Mutating an antibody Fv against an XRE-family helix-turn-helix domain

Target sequence: MNNSLRAIRKSKGVTQAFISRELGYSYPSGYANIEMGRVKLSLHNAMKIAEILNVDVEDIFFDDELHTKGKKNNSA

Starting antibody: VH: QVQLVQSGAEVKKPGASVKVSCKAFGYNLIFRSMHWVRQAPGQGLEWVGWIRFYTGNTNYAQKFQGRVTMTRDTSISTAYMELSRLRSDDTAVYYCARPGLLDDKGHIWGQGTMVTVSS VL: DIQMTQSPSSVSASVGDRVTIACRASESVRFLFNWYQQRPGKAPQLLIYAASNLKSGVPSRFSGSGSGTDFTLTINSLQPEDFATYYCQQTLAPPYTFGGGTKLEIK

The predicted pose of the binder on its target:
């Protein structure tokens, strides 16, 4: 379950079905499975969702590795 | 510890351009946007726009569309705002800011940059 | 654009008073709404985020309420350091517009 993503979506008053369509899925479950944690939230999808919701990627999920001294964690 | 440090005050003539910088210390902005807000002397706050660091995408208030350009250099954690065709009513303090959304983390403002436009 | 109408534009009050500042959005911003304090010559500082949540370190005499279009900042038992200008801002969608400000002055 991605609680930050769910909280942000609900705060914006946006439905799961709307995001699913904007991401290009044929069914509402495409996005819903991401929000429930059944499908891993990729960086690519996080970037698209951030644009749809008018938020920063960091608001959707926080990765402490992204805050350590520049770009040390950009591989692997 | 996390800090936004802006470039120094500028005095410009009408018709010129100004470019203000905002450097982040103490964290990486790559997955954040930087917002720009201005305040004319004795006046309120006015949102100018934002830039997303990882894409370079921008969003400008309609009032500034066509005169403002926001850029960034991710390698030095620095955002820039350039305002062209300056006029006297562009005289203001220009702030960079990194607001949060649903928490109080990351609500950081720069110290402000005074831009004075006079003949 | 979502317009933010803030009232009053100024208020005169004494230490110990209760002050209420109102802000109205031209359309619903749900609870995506902040309050800021600005002392003369300083950058704005966050007081309240998401309509009602105090930023860490903000005294409990400050409170925010409201949702949708109508929002209120209340300051109970004013202290000398509270004399400043206060701004509201909607954070739902760009342009992230501010209210016109309320200058709180000592009586």
């Amino acid at each position: 379950m991605n609680n930050s993503l769910r909280a942000i979506r609900k705060s914006k008053g946006v439905t799961q079905a709307f995001i699913s369509r904007e991401l290009g899925y044929s069914y509402p479950s495409g996005y819903a499975n991401i929000e429930m944690g059944r499908v891993k939230l990729s960086l690519h999808n996080a970037m698209k969702i951030a644009e749809i919701l008018n938020v920063d990627v960091e608001d959707i999920f926080f990765d402490d590795e992204l805050h350590t001294k520049g770009k040390k964690n950009n591989s692997a | 510890q996390v800090q936004l440090v802006q470039s120094g005050a500028e005095v410009k003539k009408p018709g010129a351009s100004v470019k203000v910088s905002c450097k982040a210390f103490g964290y990486n902005l790559i997955f954040r946007s930087m917002h720009w807000v201005r305040q004319a002397p004795g006046q309120g706050l006015e949102w100018v726009g934002w830039i997303r660091f990882y894409t370079g995408n921008t969003n400008y208030a309609q009032k500034f569309q066509g005169r403002v350009t926001m850029t960034r250099d991710t390698s030095i954690s620095t955002a820039y705002m350039e305002l062209s065709r300056l006029r006297s009513d562009d005289t203001a303090v220009y702030y960079c800011a990194r607001p949060g959304l649903l928490d109080d983390k990351g609500h950081i403002w720069g110290q402000g940059t005074m831009v004075t436009v006079s003949s | 654009d979502i317009q933010m109408t803030q009232s009053p534009s100024s208020v005169s009050a004494s230490v110990g008073d209760r002050v209420t500042i109102a802000c109205r959005a031209s359309e619903s911003v749900r609870f995506l709404f902040n309050w800021y304090q600005q002392r003369p010559g300083k950058a704005p500082q966050l007081l309240i985020y998401a309509a009602s949540n105090l930023k860490s370190g903000v005294p409990s005499r400050f409170s925010g309420s409201g949702s949708g279009t109508d929002f209120t900042l209340t300051i109970n038992s004013l202290q000398p350091e509270d004399f400043a200008t206060y701004y509201c801002q909607q954070t739902l969608a760009p342009p992230y517009t501010f209210g016109g400000g309320t200058k709180l002055e000592i009586k």

The target is an XRE-family helix-turn-helix domain of a DNA-binding transcriptional regulator from the Terrabacteria group. Antibody residues carry H: for the heavy chain or L: for the light chain, and target residues have no prefix. Numbering is sequential along each chain. Every structure here is a computed model, and every binding effect is predicted from such models rather than measured.

At the start, the heavy chain covers the hydrophobic L43, M47, V57 and L66 with H:F31 and H:Y54, and meets the acidic E51, D56, E58 and D59 with H:R32 and H:R52. The light chain lies against S11 and K12, at the end of a helix that H:L101 and H:L102 also touch. Each candidate is compared with its parent, the best design so far.

1. Modeling suggests that with H:F31Y, H:S33R and H:T55N, the antibody gains a great deal of affinity. In CDR-H1, H:Y31 keeps the phenylalanine's packing and adds M47 and a backbone hydrogen bond with V57. Where serine only hydrogen-bonds to D56, the longer, positive H:R33 forms a salt bridge with it, lies against V55 and hydrogen-bonds to N54. In CDR-H2, H:N55 trades a faint touch on M47 for a hydrogen bond to E51. The credit cannot be divided, and all three mutations pass into the new parent.

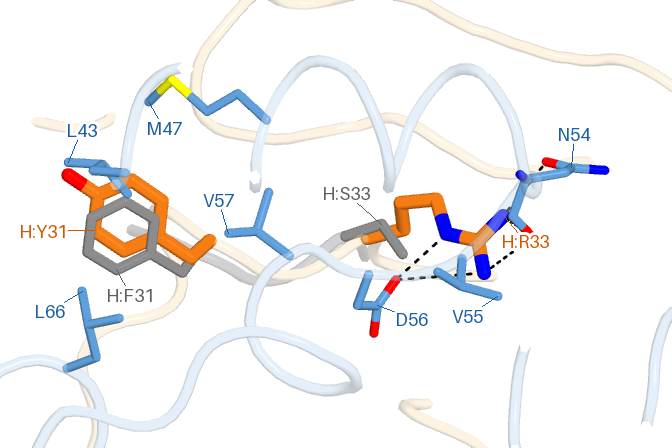
H:F31Y and H:S33R, with old side chains in gray, new ones in orange, and target residues including L43, M47, N54 and D56 in blue. The close-ups each come from a single predicted structure, whose polar contacts are dashed; only those that persist from model to model count as bonds in the text.

2. The predicted effect of H:R33S, H:N57K and L:R30S on binding is about neutral. H:S33 gives up the D56 salt bridge and the bonds to N54, while H:K57 turns a marginal CDR-H2 contact with E51 into a salt bridge. L:S30 bonds to S11, replacing arginine's bonds to the backbone of K10 and S11, and the pose shifts. Gains and losses may be cancelling. The parent stays.

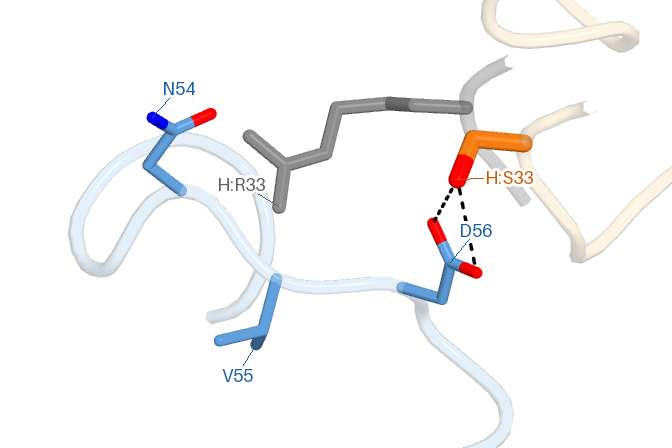
H:R33S beside target residues N54, V55 and D56.

3. As a variant of the parent, L:L32S is predicted to be a much weaker binder. This CDR-L1 leucine rests against S11 and K12, and a small, polar serine probably cannot fill the same space. The candidate has no reliable modeled placement, so that reading rests on the parent's contacts alone.

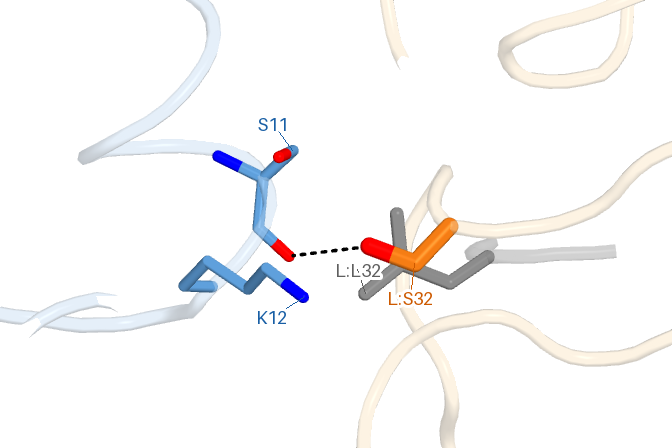
L:L32S beside target residues S11 and K12.

4. With H:Y31I, the modeled association seems to deteriorate sharply. Tyrosine spreads its ring across L43, M47, V57 and L66 while its backbone bonds to V57 and E58. The new contacts are uncertain, but isoleucine is also hydrophobic, so this patch probably needs the reach and flat shape of a ring as well.

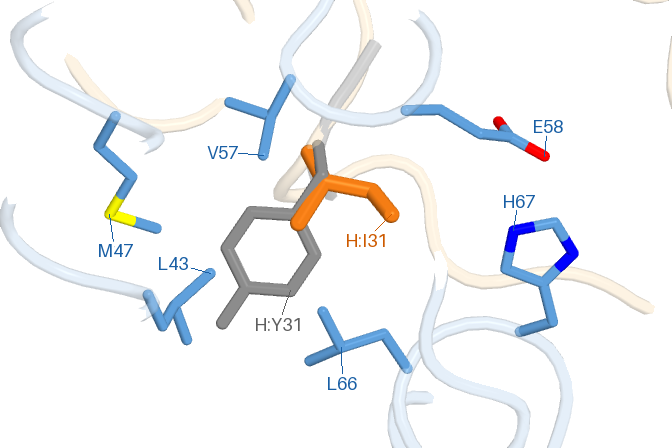
H:Y31I among target residues L43, M47, V57, E58 and L66.

5. Introduced into the parent, H:R52H gives a computed affinity that is badly compromised. The CDR-H2 arginine forms a salt bridge with E51 and a hydrogen bond to the V55 backbone. Histidine is shorter and mostly uncharged, so it is unlikely to do both jobs, although the model offers no dependable pose to confirm this.

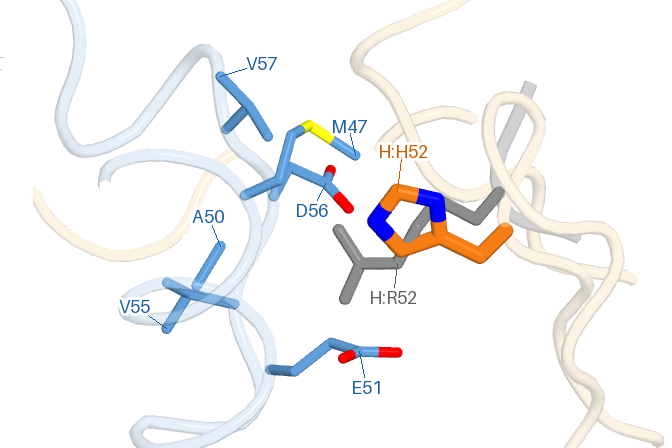
H:R52H with target residues including E51, V55 and D56.

6. Evaluating L:L32Q in the model suggests far poorer binding. Glutamine hydrogen-bonds to S11 but loses leucine's packing against S11 and K12, and H:L102 and L:F31 also come away from S11. Both polar replacements at this position fare badly, which suggests that nonpolar packing is worth more here than a hydrogen bond.

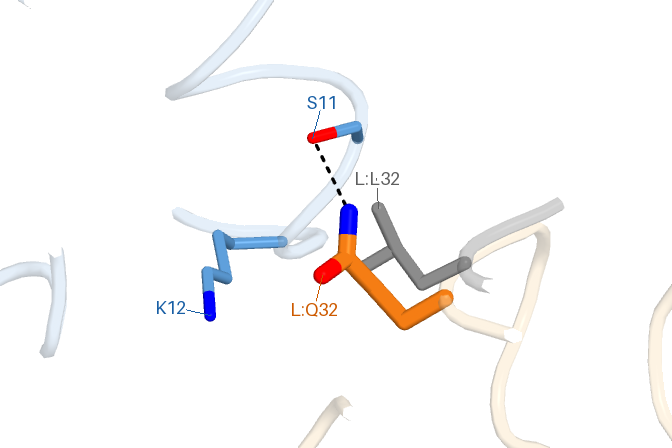
L:L32Q beside target residues S11 and K12.

7. Modeling suggests that with H:Y27D, H:Y31R and H:R32M, the antibody loses much of its affinity. In the parent, H:Y27 hydrogen-bonds to E58, H:R32 forms a salt bridge with it, and H:Y31 covers the hydrophobic patch. The candidate cannot be placed with confidence. An acid near E58, a charge on a nonpolar surface and a missing salt bridge are all plausible causes.

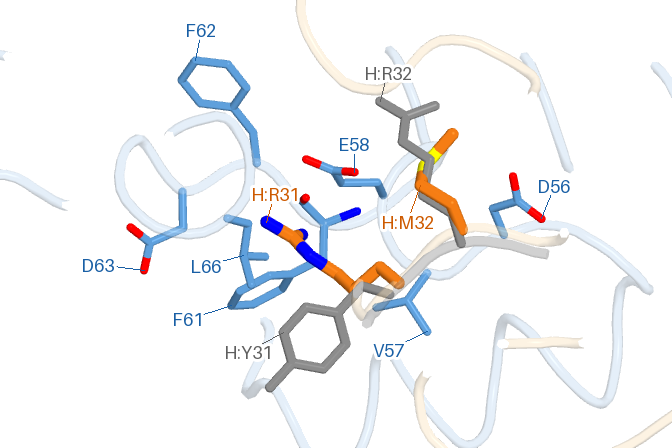
H:Y31R and H:R32M, laid onto the parent's pose, with target residues including D56, V57, E58 and L66.

8. The predicted effect of H:R32Y, H:Y54F and L:L92W is strongly unfavorable. H:Y32 reduces the E58 salt bridge to a hydrogen bond. H:F54 lacks the hydroxyl to bond with E51 and also loses contact with V57. In CDR-L3, L:W92 keeps the backbone bond to K12 and adds packing against S11 and K12. The heavy-chain losses look the likelier cause, though no mutation is isolated.

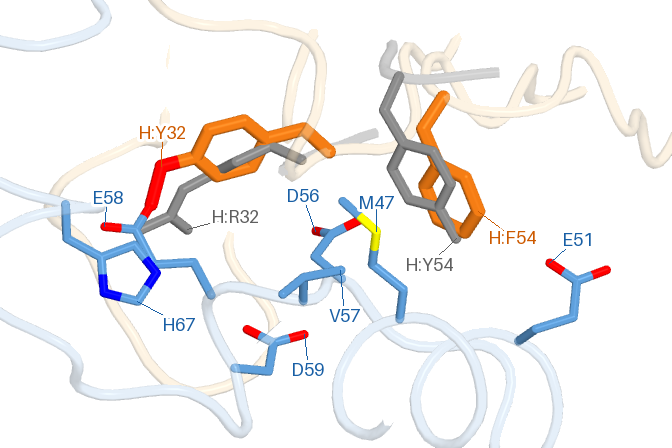
H:R32Y and H:Y54F with target residues including M47, E51, D56 and E58.

9. As a variant of the parent, H:N55R is expected to be a far weaker binder. Asparagine hydrogen-bonds to E51, and arginine might seem a natural partner for that acid. With no trustworthy pose the cause stays open, but H:R52 already pairs with E51, and another long cation may crowd or repel it.

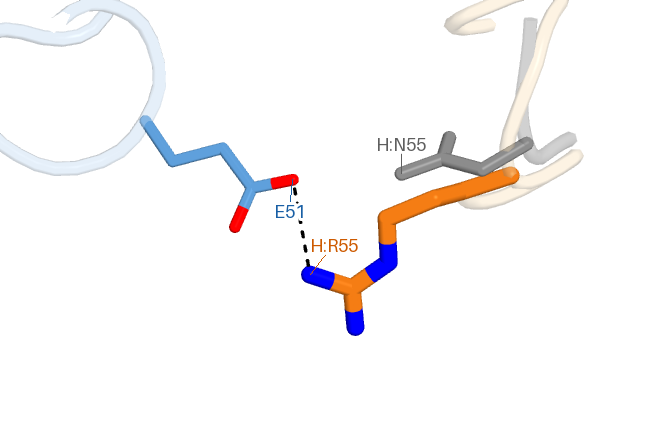
H:N55R beside target residue E51.

10. With L:F31T, the modeled association seems to hold. The CDR-L1 phenylalanine leans on S11, whereas threonine makes no lasting contact. Elsewhere, L:L92 loses its bond to K12 and H:Y27 gains one to N74. The ring appears dispensable, but removing it brings no advantage and the parent is kept.

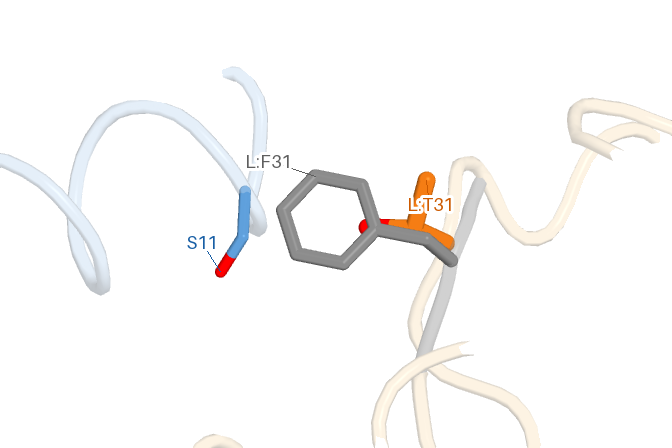
L:F31T beside target residue S11.

11. Introduced on its own, L:R30S gives an improved predicted affinity. Arginine bonds to the backbone of K10 and S11, while serine both hydrogen-bonds to S11 and sits against it. CDR-H3 adjusts too: H:L101 gains D59, and H:L102 leaves A7 and S11 for S4. A small, neutral residue may suit this lysine-rich stretch better than another positive charge. This candidate becomes the parent, and it suggests that the two heavy-chain mutations in candidate 2 together masked a benefit.

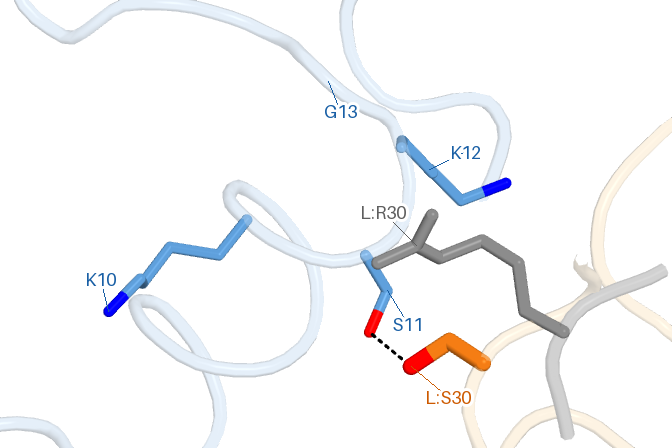
L:R30S beside target residues K10, S11, K12 and G13.

12. Evaluating H:R33S, L:K55H and L:L92F in the model suggests poorer binding. H:S33 still hydrogen-bonds to D56 but loses the salt bridge and the contacts with N54 and V55. Neither L:K55 nor L:H55 engages the target, and L:F92 meets K12 much as leucine does. The contacts therefore point to H:R33S, without proving it responsible.

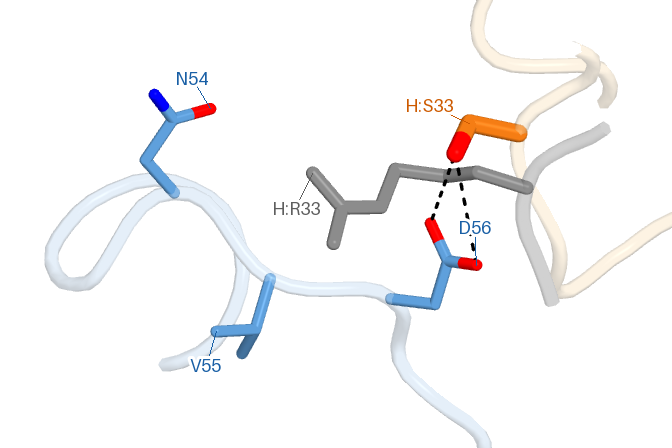
H:R33S with target residues N54, V55 and D56.

13. Modeling suggests that H:I30L, H:R52Q and H:R98S together cost the antibody a great deal of affinity. Neither H:I30 nor H:L30 makes a stable contact. H:Q52 loses the E51 salt bridge and the bonds to the backbone of A50 and V55, and H:S98 in CDR-H3 loses a salt bridge to D56. Withdrawing two positive charges from an acidic surface is the likely explanation.

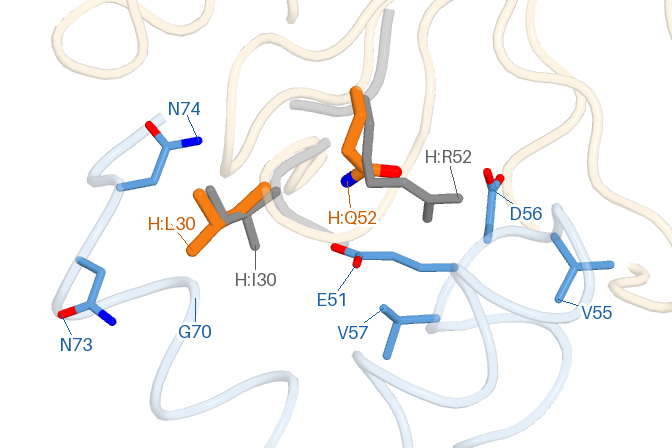
H:R52Q and H:I30L with target residues including E51, V55, D56 and N74.

14. L:L92F alone has essentially no predicted effect, and the parent stays. Both residues lie against K12 and bond to it through their backbone, which needs no particular side chain. Nearby, L:F31 gains contact with S11 as L:L32 loses it. This result makes H:R33S a still likelier cause of the loss in candidate 12.

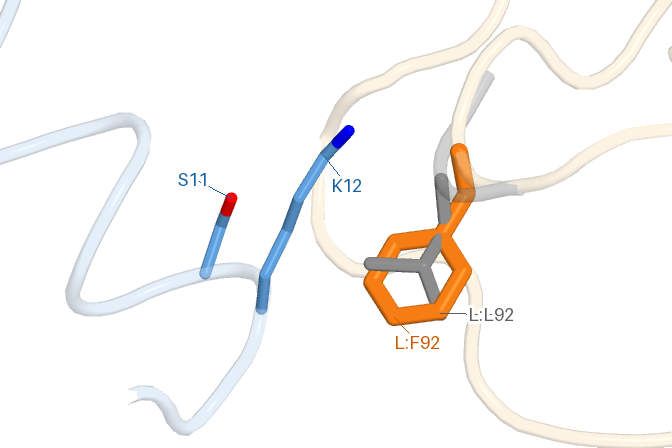
L:L92F beside target residues S11 and K12.

15. As a variant of the parent, L:P94D is predicted to be a stronger binder. The CDR-L3 proline only grazes N54, whereas aspartate can accept a hydrogen bond from it. That bond seems to outweigh losses elsewhere, including the bond from L:Y96 to N54 and the contact of H:Y31 with M47. The mutation is carried into the new parent.

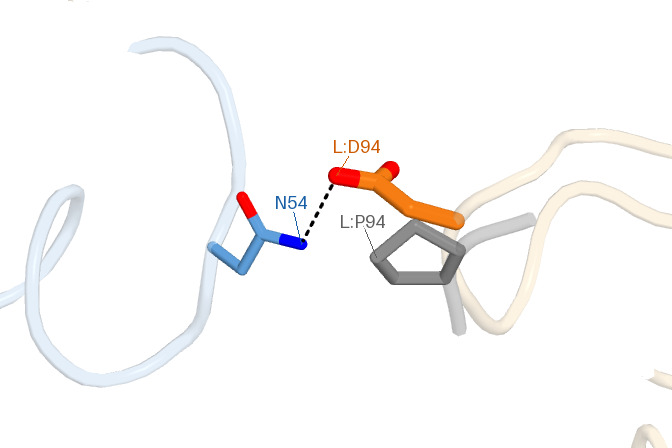
L:P94D beside target residue N54.

16. With H:I30S, the computed association seems about the same. This CDR-H1 isoleucine only brushes N74 and S75 near the target's C-terminus, and serine makes no persistent contact. There appears to be little to lose here, and the parent is retained.

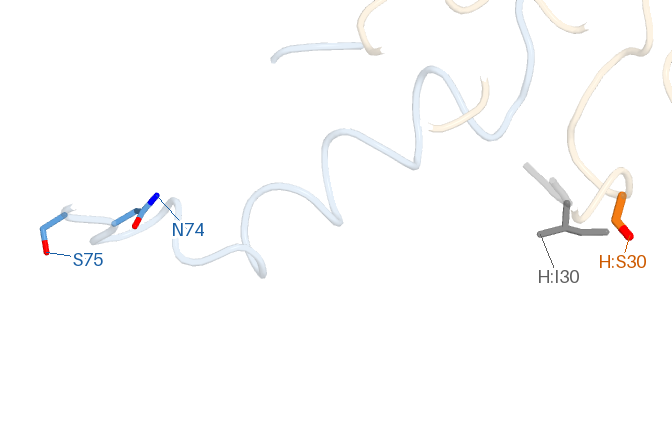
H:I30S beside target residues N74 and S75.

17. Introduced into the parent, H:R98K gives a lower predicted affinity and is not kept. Arginine forms salt bridges with both D56 and D59, while lysine holds neither despite having the same charge. The broad guanidinium group probably spans the two acids in a way that lysine's single amine cannot.

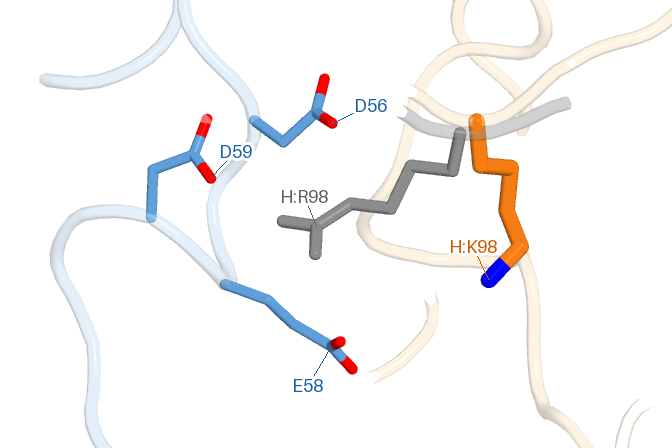
H:R98K beside target residues D56, E58 and D59.

The best design overall is candidate 15, which carries H:F31Y, H:S33R, H:T55N, L:R30S and L:P94D. It is predicted to bind far better than the start, and its interface is modeled with confidence.

Final antibody: VH: QVQLVQSGAEVKKPGASVKVSCKAFGYNLIYRRMHWVRQAPGQGLEWVGWIRFYNGNTNYAQKFQGRVTMTRDTSISTAYMELSRLRSDDTAVYYCARPGLLDDKGHIWGQGTMVTVSS VL: DIQMTQSPSSVSASVGDRVTIACRASESVSFLFNWYQQRPGKAPQLLIYAASNLKSGVPSRFSGSGSGTDFTLTINSLQPEDFATYYCQQTLADPYTFGGGTKLEIK

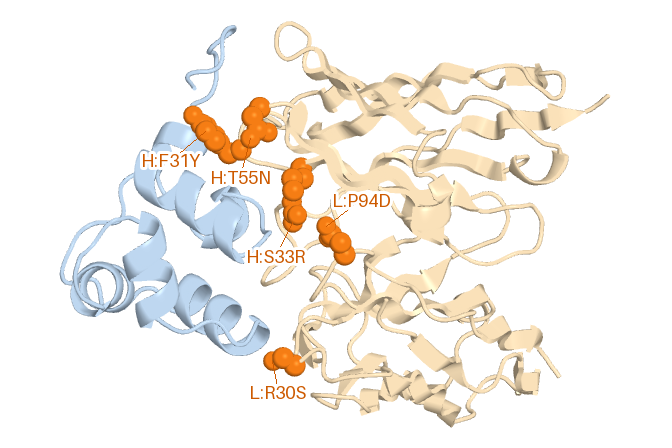
The final complex, with the target in pale blue, the antibody in pale orange, and side chains that differ from the start as orange spheres.

Against this target, the predictions favor a heavy chain that meets the acidic surface with arginines: H:R32 at E58, H:R33 at D56, H:R52 at E51, and H:R98 at D56 and D59. They favor an aromatic ring, as in H:Y31, over L43, V57 and L66, and neutral hydrogen-bonding partners for E51, as in H:N55 and probably H:Y54. On the light chain, they favor the small L:S30 and the nonpolar L:L32 against S11, and a hydrogen-bond acceptor, L:D94, at N54.

H:I30, L:F31 and L:L92 each tolerate the single mutation tried. The changes predicted to weaken binding, and so the ones to avoid, are a polar residue in place of L:L32, loss of the H:Y31 ring, an arginine in place of H:N55, and replacement of H:R52 or H:R98, even by another basic residue.